# A nanobody interface on a DUF4254 protein

Target, a DUF4254 domain-containing protein from a Gammaproteobacteria bacterium: MPASPSRFRQFRADIRRLIAEIENCMHARPQESDREYSLQVEVFEERCNHAERLAQEIAKDEQTLWGLRDGDARRLQDSLRLSLDYFRPEGRSDG

Starting binder, a nanobody (VHH): DVQLVESGGGLVQPGGSLRLSCAASGRISRVKVLGWFRQAPGKAREFVVAIDSLGDITDAVSLEGRFTISRDNAKNTVYLQINSLRPEDTAVYYCASISGYDDGDLPDESDYKYWGQGTLVTVSS

A model of the two together, with the target as the first chain:
């Protein structure tokens, strides 16, 4: 394989894919007005904002900042996976 | 609920440079991609370059790297630097946005939901 894509580039690709999947799940699910759904939408939006801010910060000096912040990046990915678990339709899980 | 305003157009000589700005306001969390298109007199509008909220850039292959996009997150503003300007770069330049990362094909203008009014760039000797 040629020089591997940077881990930061892979992180951005993974975050993009994850956010898009969550948004697709939200569009396939009827909008509800209960408090739990509204809270989960707000939590998801905050997680997106945080991931985007972190990516933008690291992009300023990837060589220096990725190593310092990759733990934060992994935690943000994990937090978005919790949002995916909430919005994913029941019956799609790999049991 | 997203507004886009372009600025920075003007008259410039061949070989010169120009920097266009696109300021976004409103529901910024719903702006995942910001792109630049241009429309020369009498021609179809064409894709120039786009940047997403994670910093990834997609540009039109035919522009030979003369167009550089950058983003200032504190100002919610995207810039288009145009170098080595040629008369064929004369066009109205438009800023446009897509709401989600997987909502469309970045070169396809029909997938962009919000559009600015455009800023004119004229390249003449």
């Amino acid at each position: 394989m040629p020089a591997s894509p940077s881990r930061f580039r892979q992180f951005r690709a993974d975050i993009r894919r994850l956010i898009a999947e969550i948004e697709n799940c939200m569009h396939a699910r009827p909008q509800e007005s209960d408090r739990e759904y509204s809270l989960q939408v707000e939590v998801f939006e905050e997680r997106c904002n945080h991931a985007e801010r972190l990516a933008q910060e690291i992009a300023k000096d990837e060589q220096t900042l990725w190593g310092l912040r990759d733990g934060d990046a992994r935690r943000l990915q994990d937090s978005l996976r919790l949002s995916l678990d909430y919005f994913r339709p029941e019956g799609r899980s790999d049991g | 609920d997203v507004q886009l305003v372009e600025s920075g157009g003007g008259l410039v000589q061949p070989g010169g440079s120009l920097r266009l700005s696109c300021a976004a306001s409103g529901r910024i969390s719903r702006v995942k991609v910001l792109g630049w298109f241009r429309q020369a007199p009498g021609k179809a509008r064409e894709f120039v370059v786009a940047i997403d909220s994670l910093g990834d850039i997609t540009d039109a292959v035919s522009l030979e790297g003369r167009f550089t996009i950058s983003r200032d997150n504190a100002k919610n503003t995207v810039y288009l630097q145009i170098n080595s300007l040629r008369p064929e770069d004369t066009a109205v330049y438009y800023c446009a946005s897509i709401s989600g990362y997987d909502d469309g094909d970045l070169p396809d203008e029909s997938d962009y939901k919000y559009w600015g009014q455009g800023t004119l760039v004229t390249v003449s000797s």

The site is helical and mixes charged and nonpolar side chains. At the start, binder Leu54 in CDR2 rests against target Arg12, Ile15, Arg16 and Glu52. Binder Asp52 forms a salt bridge with target Arg16, binder Asp56 with target Arg12 and Arg16, and binder Lys32 in CDR1 with target Glu52. The binder's CDR3 meets target Arg16, Ile19, Ala20 and Glu52, while binder Ser53 and framework Asn73 hydrogen-bond to target Gln56.

All structures and outcomes here come from prediction, and none is measured. Numbering is sequential along each chain, without an antibody scheme. Each variant makes swaps in the incumbent, the best binder so far, and replaces it only by ranking higher.

## CDR2 and CDR3

Problem: Binder Leu54 lies against target Arg12, Ile15, Arg16 and Glu52, and binder Asp56 pairs with those arginines. What does p.Leu54Tyr/p.Asp56Tyr do?

Solution: The variant ranks lower, and no reliable pose emerges. Added bulk and lost negative charge are both plausible causes, but the paired swaps cannot separate them.

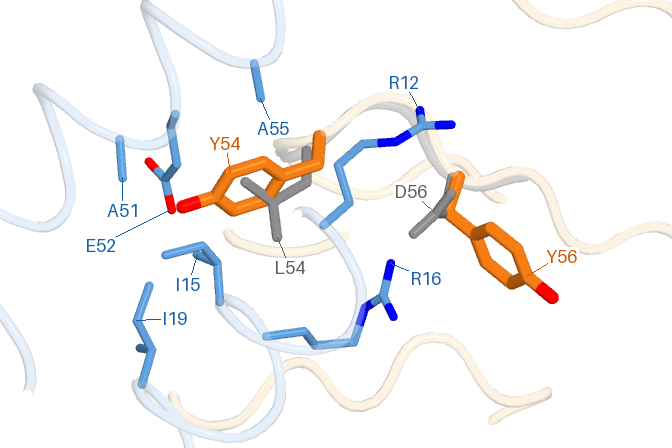
The p.Leu54Tyr/p.Asp56Tyr variant is laid onto the earlier pose, with old side chains gray, new ones orange and target residues, including Arg12, Ile15 and Arg16, blue. Here and below, any dashes link polar atoms that lie close in one sampled model; the text goes by what most predictions agree on, which may be fewer bonds.

Problem: Binder Lys113 in CDR3 has no lasting contact with the target. What follows from reversing its charge with p.Lys113Asp?

Solution: The swap is predicted to be deleterious. The binder's placement becomes uncertain, which the contacts do not explain.

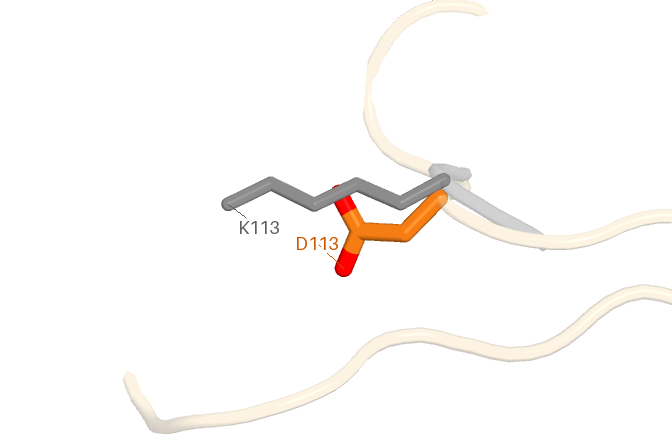
The p.Lys113Asp variant is laid onto the earlier pose, with no target residue near enough to draw.

Problem: Binder Gly55 in CDR2 only grazes target Arg12. How does p.Gly55Lys fare?

Solution: The modelled interface deteriorates, leaving no dependable pose. A positive side chain may be unwelcome so near the target's arginines.

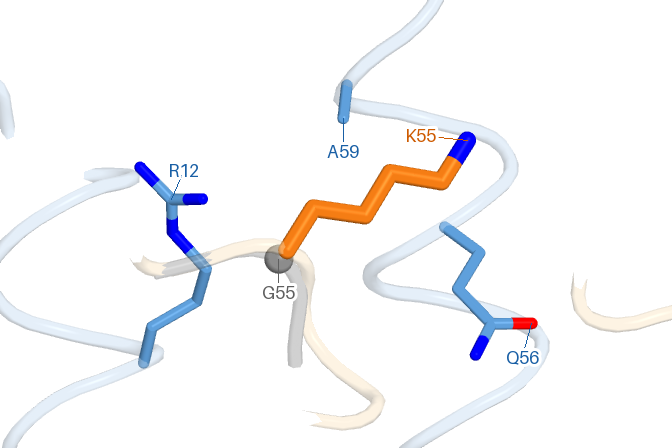
The p.Gly55Lys variant is overlaid on the earlier pose beside target Arg12, Gln56 and Ala59.

Problem: Neither Asp111 nor Lys113 in the binder's CDR3 steadily touches the target. What comes of p.Asp111Thr/p.Lys113Asp?

Solution: The pair is predicted to be damaging and cannot be placed with confidence. No direct contact accounts for this, though an effect on the loop's shape is possible.

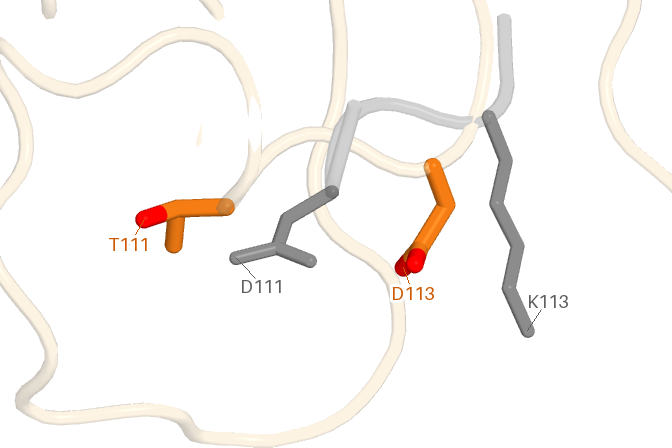
The p.Asp111Thr/p.Lys113Asp swaps appear with no target residue in range.

## CDR1 and the CDR2 stretch facing target Arg12

Problem: Binder Arg30 in CDR1 holds no steady contact, and binder Gly55 just brushes target Arg12. What is the effect of p.Arg30Lys/p.Gly55Tyr?

Solution: The variant ranks higher and becomes the incumbent. Binder Lys30 stays unengaged, while binder Tyr55 makes a backbone hydrogen bond to target Arg12 and leans on target Gln56. Binder Lys32 switches its salt bridge from target Glu52 to Glu23, binder Leu54 trades target Arg16 for Ala51, and binder Ser53 loses its backbone bond to target Gln56. The uncharged ring may add useful packing, though this variant alone cannot assign credit.

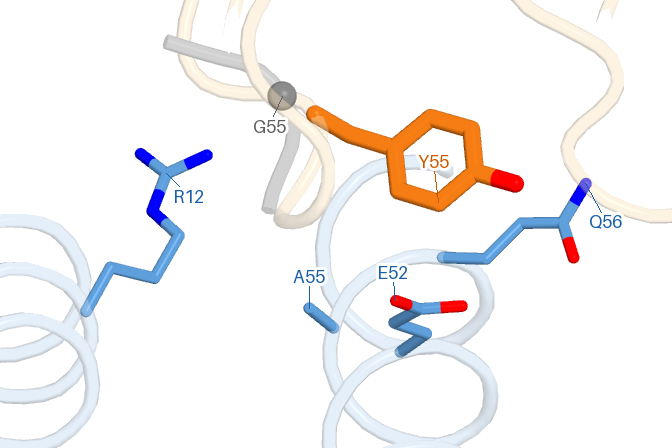
The p.Gly55Tyr swap is shown with target Arg12, Glu52, Ala55 and Gln56.

Problem: Binder Asp56 now forms salt bridges with target Arg9, Arg12 and Arg16, while binder Thr58 has no regular partner. What does p.Asp56Gly/p.Thr58Ser bring?

Solution: It ranks far lower, without a trustworthy pose. Removing the carboxylate from the arginine cluster is the likelier cause, although the swaps are not separated here.

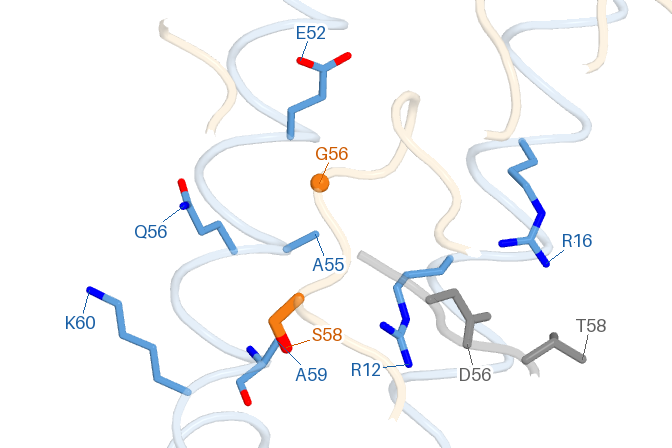
The p.Asp56Gly/p.Thr58Ser variant is laid onto the earlier pose near target Arg12, Arg16, Glu52 and Gln56.

Problem: Binder Val33 in CDR1 makes no consistent target contact. What happens with the slightly larger side chain of p.Val33Ile?

Solution: The swap is predicted to be neutral and is not carried forward. Isoleucine also finds no partner, so the extra carbon apparently adds nothing.

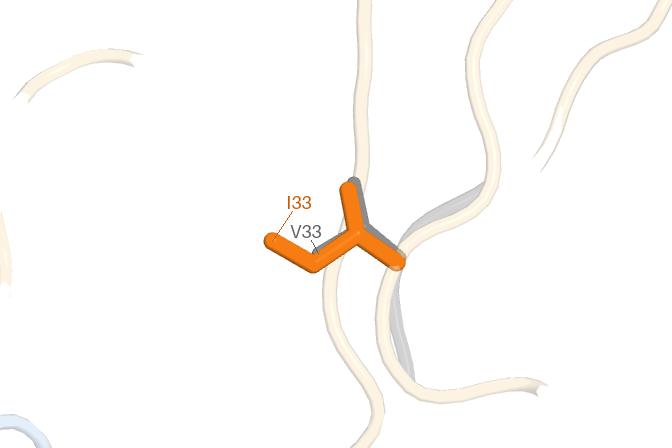
The p.Val33Ile swap has no target residue close enough to show.

Problem: Binder Ile57 in CDR2 makes glancing contact with target Arg9. How does p.Ile57Arg compare?

Solution: It is predicted to be strongly deleterious, and the pose is unresolved. The new positive charge probably repels the arginines on this part of the target.

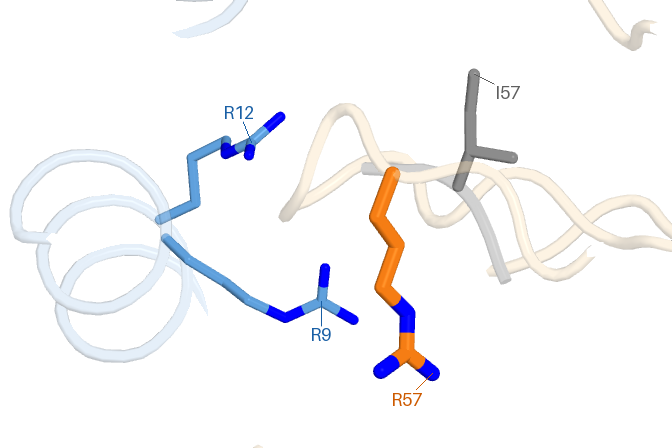
The p.Ile57Arg variant is overlaid on the earlier pose next to target Arg9 and Arg12.

Problem: Binder Asp56 pairs with target Arg9, Arg12 and Arg16. What if p.Asp56Pro puts a rigid ring there?

Solution: The modelled interface deteriorates sharply, with no convincing placement. Proline may strain the loop, but like glycine it lacks the negative charge, which suggests a shared cause.

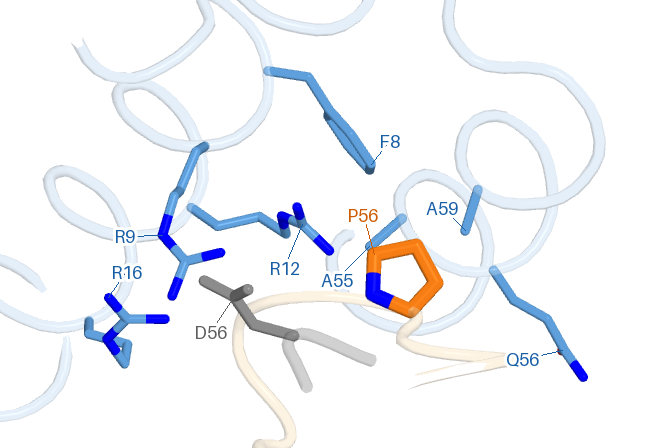
The p.Asp56Pro variant is laid onto the earlier pose among target residues including Arg9, Arg12 and Arg16.

Problem: Binder Tyr55 has a backbone hydrogen bond to target Arg12 and rests on target Gln56. Where does p.Tyr55Arg rank?

Solution: It ranks far lower and yields no reliable pose. Together with the earlier lysine, this suggests that positive charge suits this position poorly.

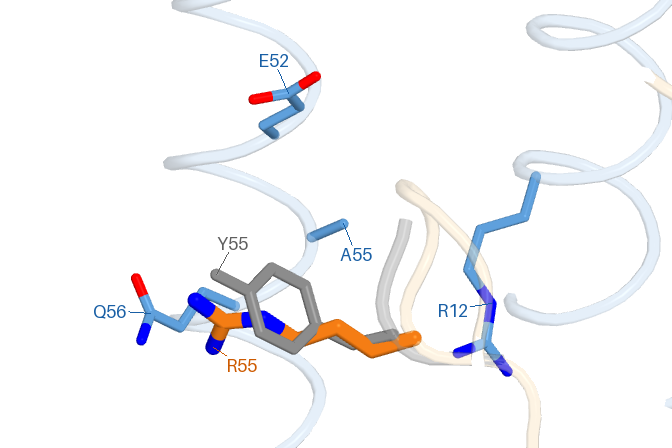
The p.Tyr55Arg variant is overlaid on the earlier pose with target Arg12, Glu52, Ala55 and Gln56.

## CDR1 and binder position 54

Problem: Binder Lys30 has no stable target contact. What does p.Lys30Arg, a return to the starting residue, do?

Solution: The swap is predicted to be beneficial and is kept. Binder Arg30 has no steady partner either, so contacts do not explain the gain. The new incumbent differs from the start only by p.Gly55Tyr, which credits the earlier improvement to the tyrosine.

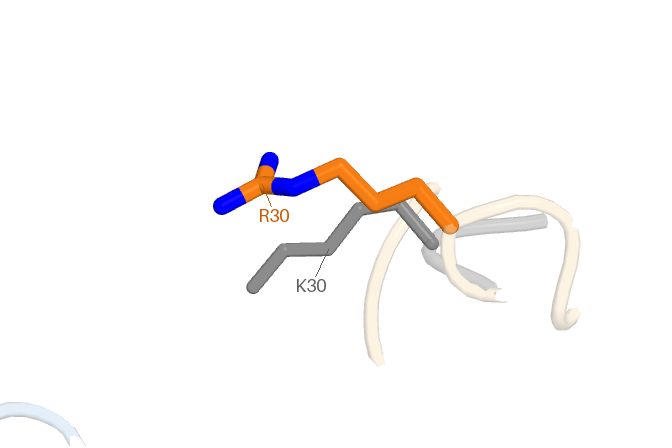
The p.Lys30Arg swap appears with no target residue near enough to draw.

Problem: Binder Leu54 nestles among target Arg12, Ile15, Ala51, Glu52 and Ala55, with a backbone hydrogen bond to that arginine. What does p.Leu54Tyr do alone?

Solution: It is predicted to be severely damaging, and the binder has no clear placement. A patch lined by isoleucine and alanines probably accommodates leucine better than a larger ring with a polar tip.

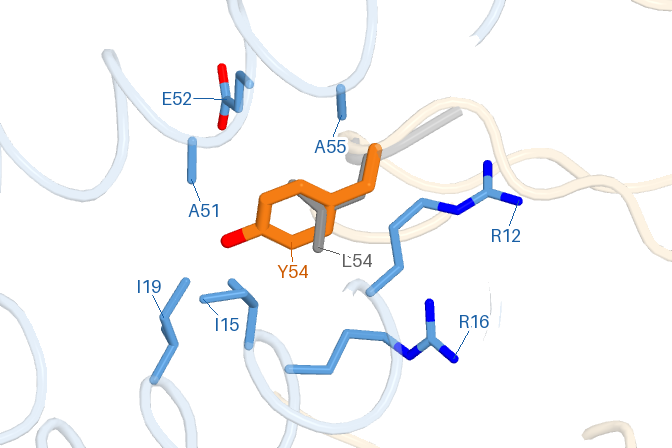
The p.Leu54Tyr variant is laid onto the earlier pose by target Arg12, Ile15, Ala51, Glu52 and Ala55.

Problem: Binder Lys32 forms a salt bridge with target Glu23. What results from the shorter, uncharged side chain of p.Lys32Asn?

Solution: The modelled interface improves greatly, making this the incumbent. Binder Asn32 has no steady contact, but its neighbours engage. Binder Ser29 hydrogen-bonds to target Glu23, and binder Arg30 gains a backbone hydrogen bond to target Glu23 and a salt bridge with target Glu45. Binder Tyr101 loses its packing against target Ile19. Removing the lysine may let CDR1 settle more fully against the acidic side of the site.

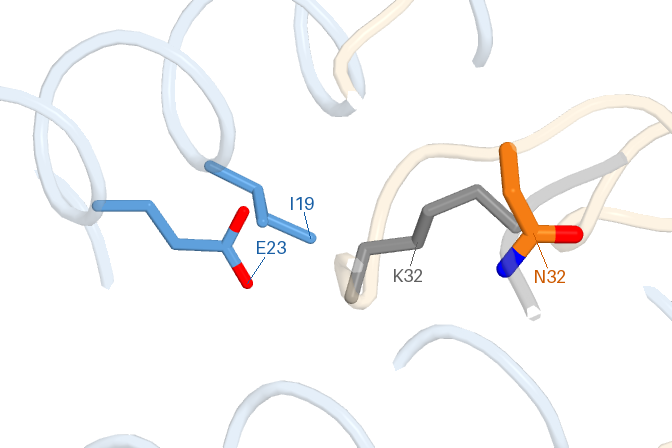
The p.Lys32Asn swap is shown with target Ile19 and Glu23.

Problem: Binder Val31 now touches target Arg16, Ile19 and Ala20, and binder Leu54 meets target Arg12, Ile15, Arg16, Ala51, Glu52 and Ala55. How does enlarging both with p.Val31Leu/p.Leu54Tyr turn out?

Solution: The variant ranks far lower, and the pose shifts. Binder Leu31 misses target Ile19, and binder Tyr54 keeps only target Arg12 and Arg16. Binder Tyr55 loses its backbone bond to target Arg12, and binder Asp56 its bridges to target Arg9 and Arg16. Given its result alone, the tyrosine swap could explain this, leaving the effect of p.Val31Leu uncertain.

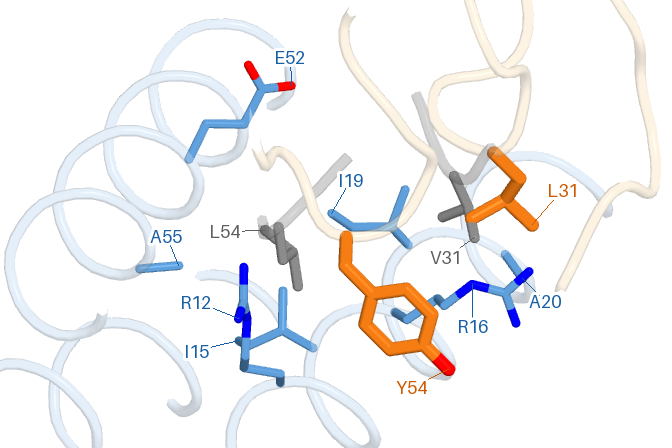
The p.Val31Leu/p.Leu54Tyr swaps appear with target residues including Arg12, Arg16, Ile19 and Ala20.

## Polar and packing contacts of CDR1 and CDR2

Problem: Binder Asp56 still bridges target Arg9, Arg12 and Arg16. What is the effect of p.Asp56Gly by itself?

Solution: The swap is predicted to be highly deleterious. The pose moves, and binder Gly56 merely skims target Gln56. Binder Arg30 loses its bridge to target Glu45, and binder Leu54 loses its backbone bond to target Arg12 and its contact with target Ala51. New contacts, from binder Arg27 to target His27 and binder Arg30 to target Ile19, do not compensate. The aspartate appears to hold the whole binder in position.

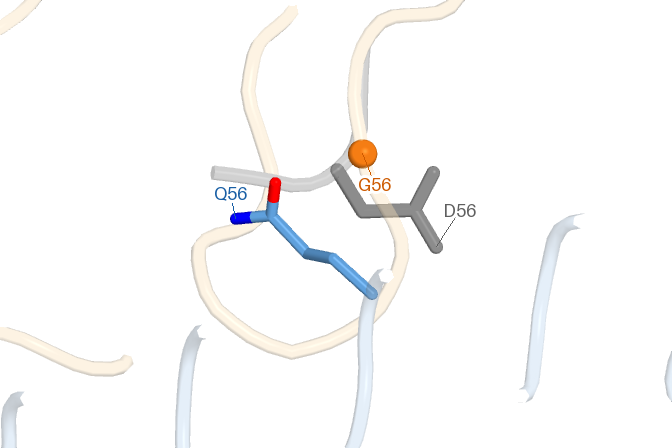
For p.Asp56Gly, the old binder is laid onto the new pose beside target Gln56.

Problem: Binder Ser29 hydrogen-bonds to target Glu23. What changes with p.Ser29Asn?

Solution: The variant ranks lower. Binder Asn29 keeps no steady contact, perhaps because its longer amide cannot match the geometry of the small hydroxyl.

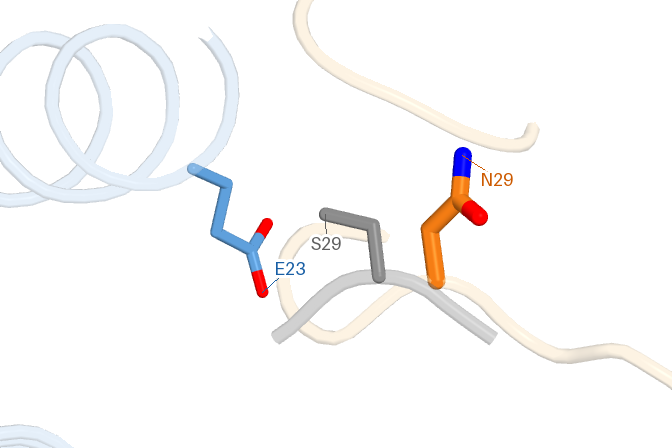
The p.Ser29Asn swap is shown with target Glu23.

Problem: Binder Leu54 occupies the patch around target Ile15, Ala51 and Ala55, binder Tyr55 lies on target Glu52 and Gln56, and both make backbone hydrogen bonds to target Arg12. How does p.Leu54Phe/p.Tyr55Arg fare?

Solution: The modelled interface deteriorates markedly. Binder Phe54 keeps leucine's packing partners, but binder Arg55 only brushes target Gln56. Both backbone bonds disappear, as does the bridge from binder Asp56 to target Arg9. The arginine, already damaging alone, may be enough to explain this, so phenylalanine cannot be judged separately.

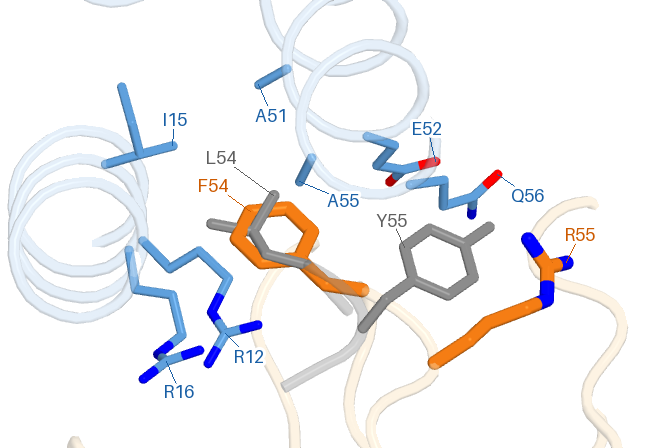
The p.Leu54Phe/p.Tyr55Arg swaps appear with target residues including Arg12, Ile15, Glu52 and Gln56.

## The whole interface

The best design overall carries p.Lys32Asn/p.Gly55Tyr. It ranks far higher than the start, and its interface is predicted with confidence.

Final binder sequence: DVQLVESGGGLVQPGGSLRLSCAASGRISRVNVLGWFRQAPGKAREFVVAIDSLYDITDAVSLEGRFTISRDNAKNTVYLQINSLRPEDTAVYYCASISGYDDGDLPDESDYKYWGQGTLVTVSS

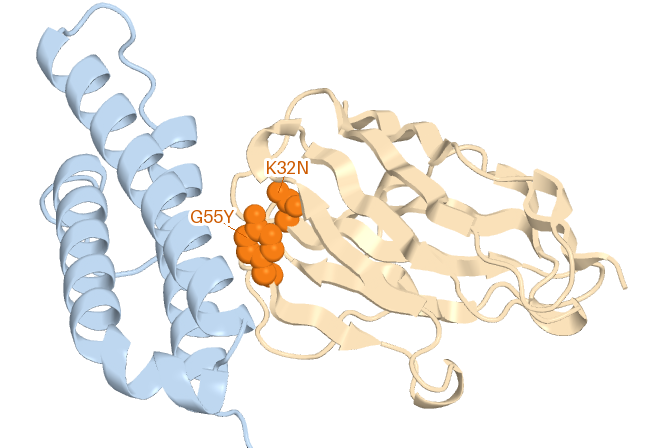
The final complex shows the target in pale blue and the binder in pale orange, with the side chains from p.Lys32Asn/p.Gly55Tyr as orange spheres.

The predictions favor a CDR2 that meets the target's arginines with acidic side chains: binder Asp56 pairs with target Arg9, Arg12 and Arg16, and binder Asp52 with target Arg16. Between them, the preferred residues are an aliphatic leucine at binder position 54, against target Ile15, Ala51 and Ala55, and an uncharged aromatic tyrosine at binder position 55, against target Glu52 and Gln56. Both make backbone hydrogen bonds to target Arg12.

In CDR1, the predictions favor the small hydroxyl of binder Ser29 for target Glu23, and the long, positive binder Arg30 for target Glu45, Asn49 and Glu52. Binder Val31 supplies nonpolar contact with target Ile19 and Ala20. At binder position 32, asparagine is preferred to lysine even at the cost of a salt bridge.

The predictions disfavor removing the binder's acid at position 56, adding positive charge at 55 or 57, and placing tyrosine at 54 or asparagine at 29. Aspartate at binder position 113 is also disfavored, for reasons the contacts do not reveal.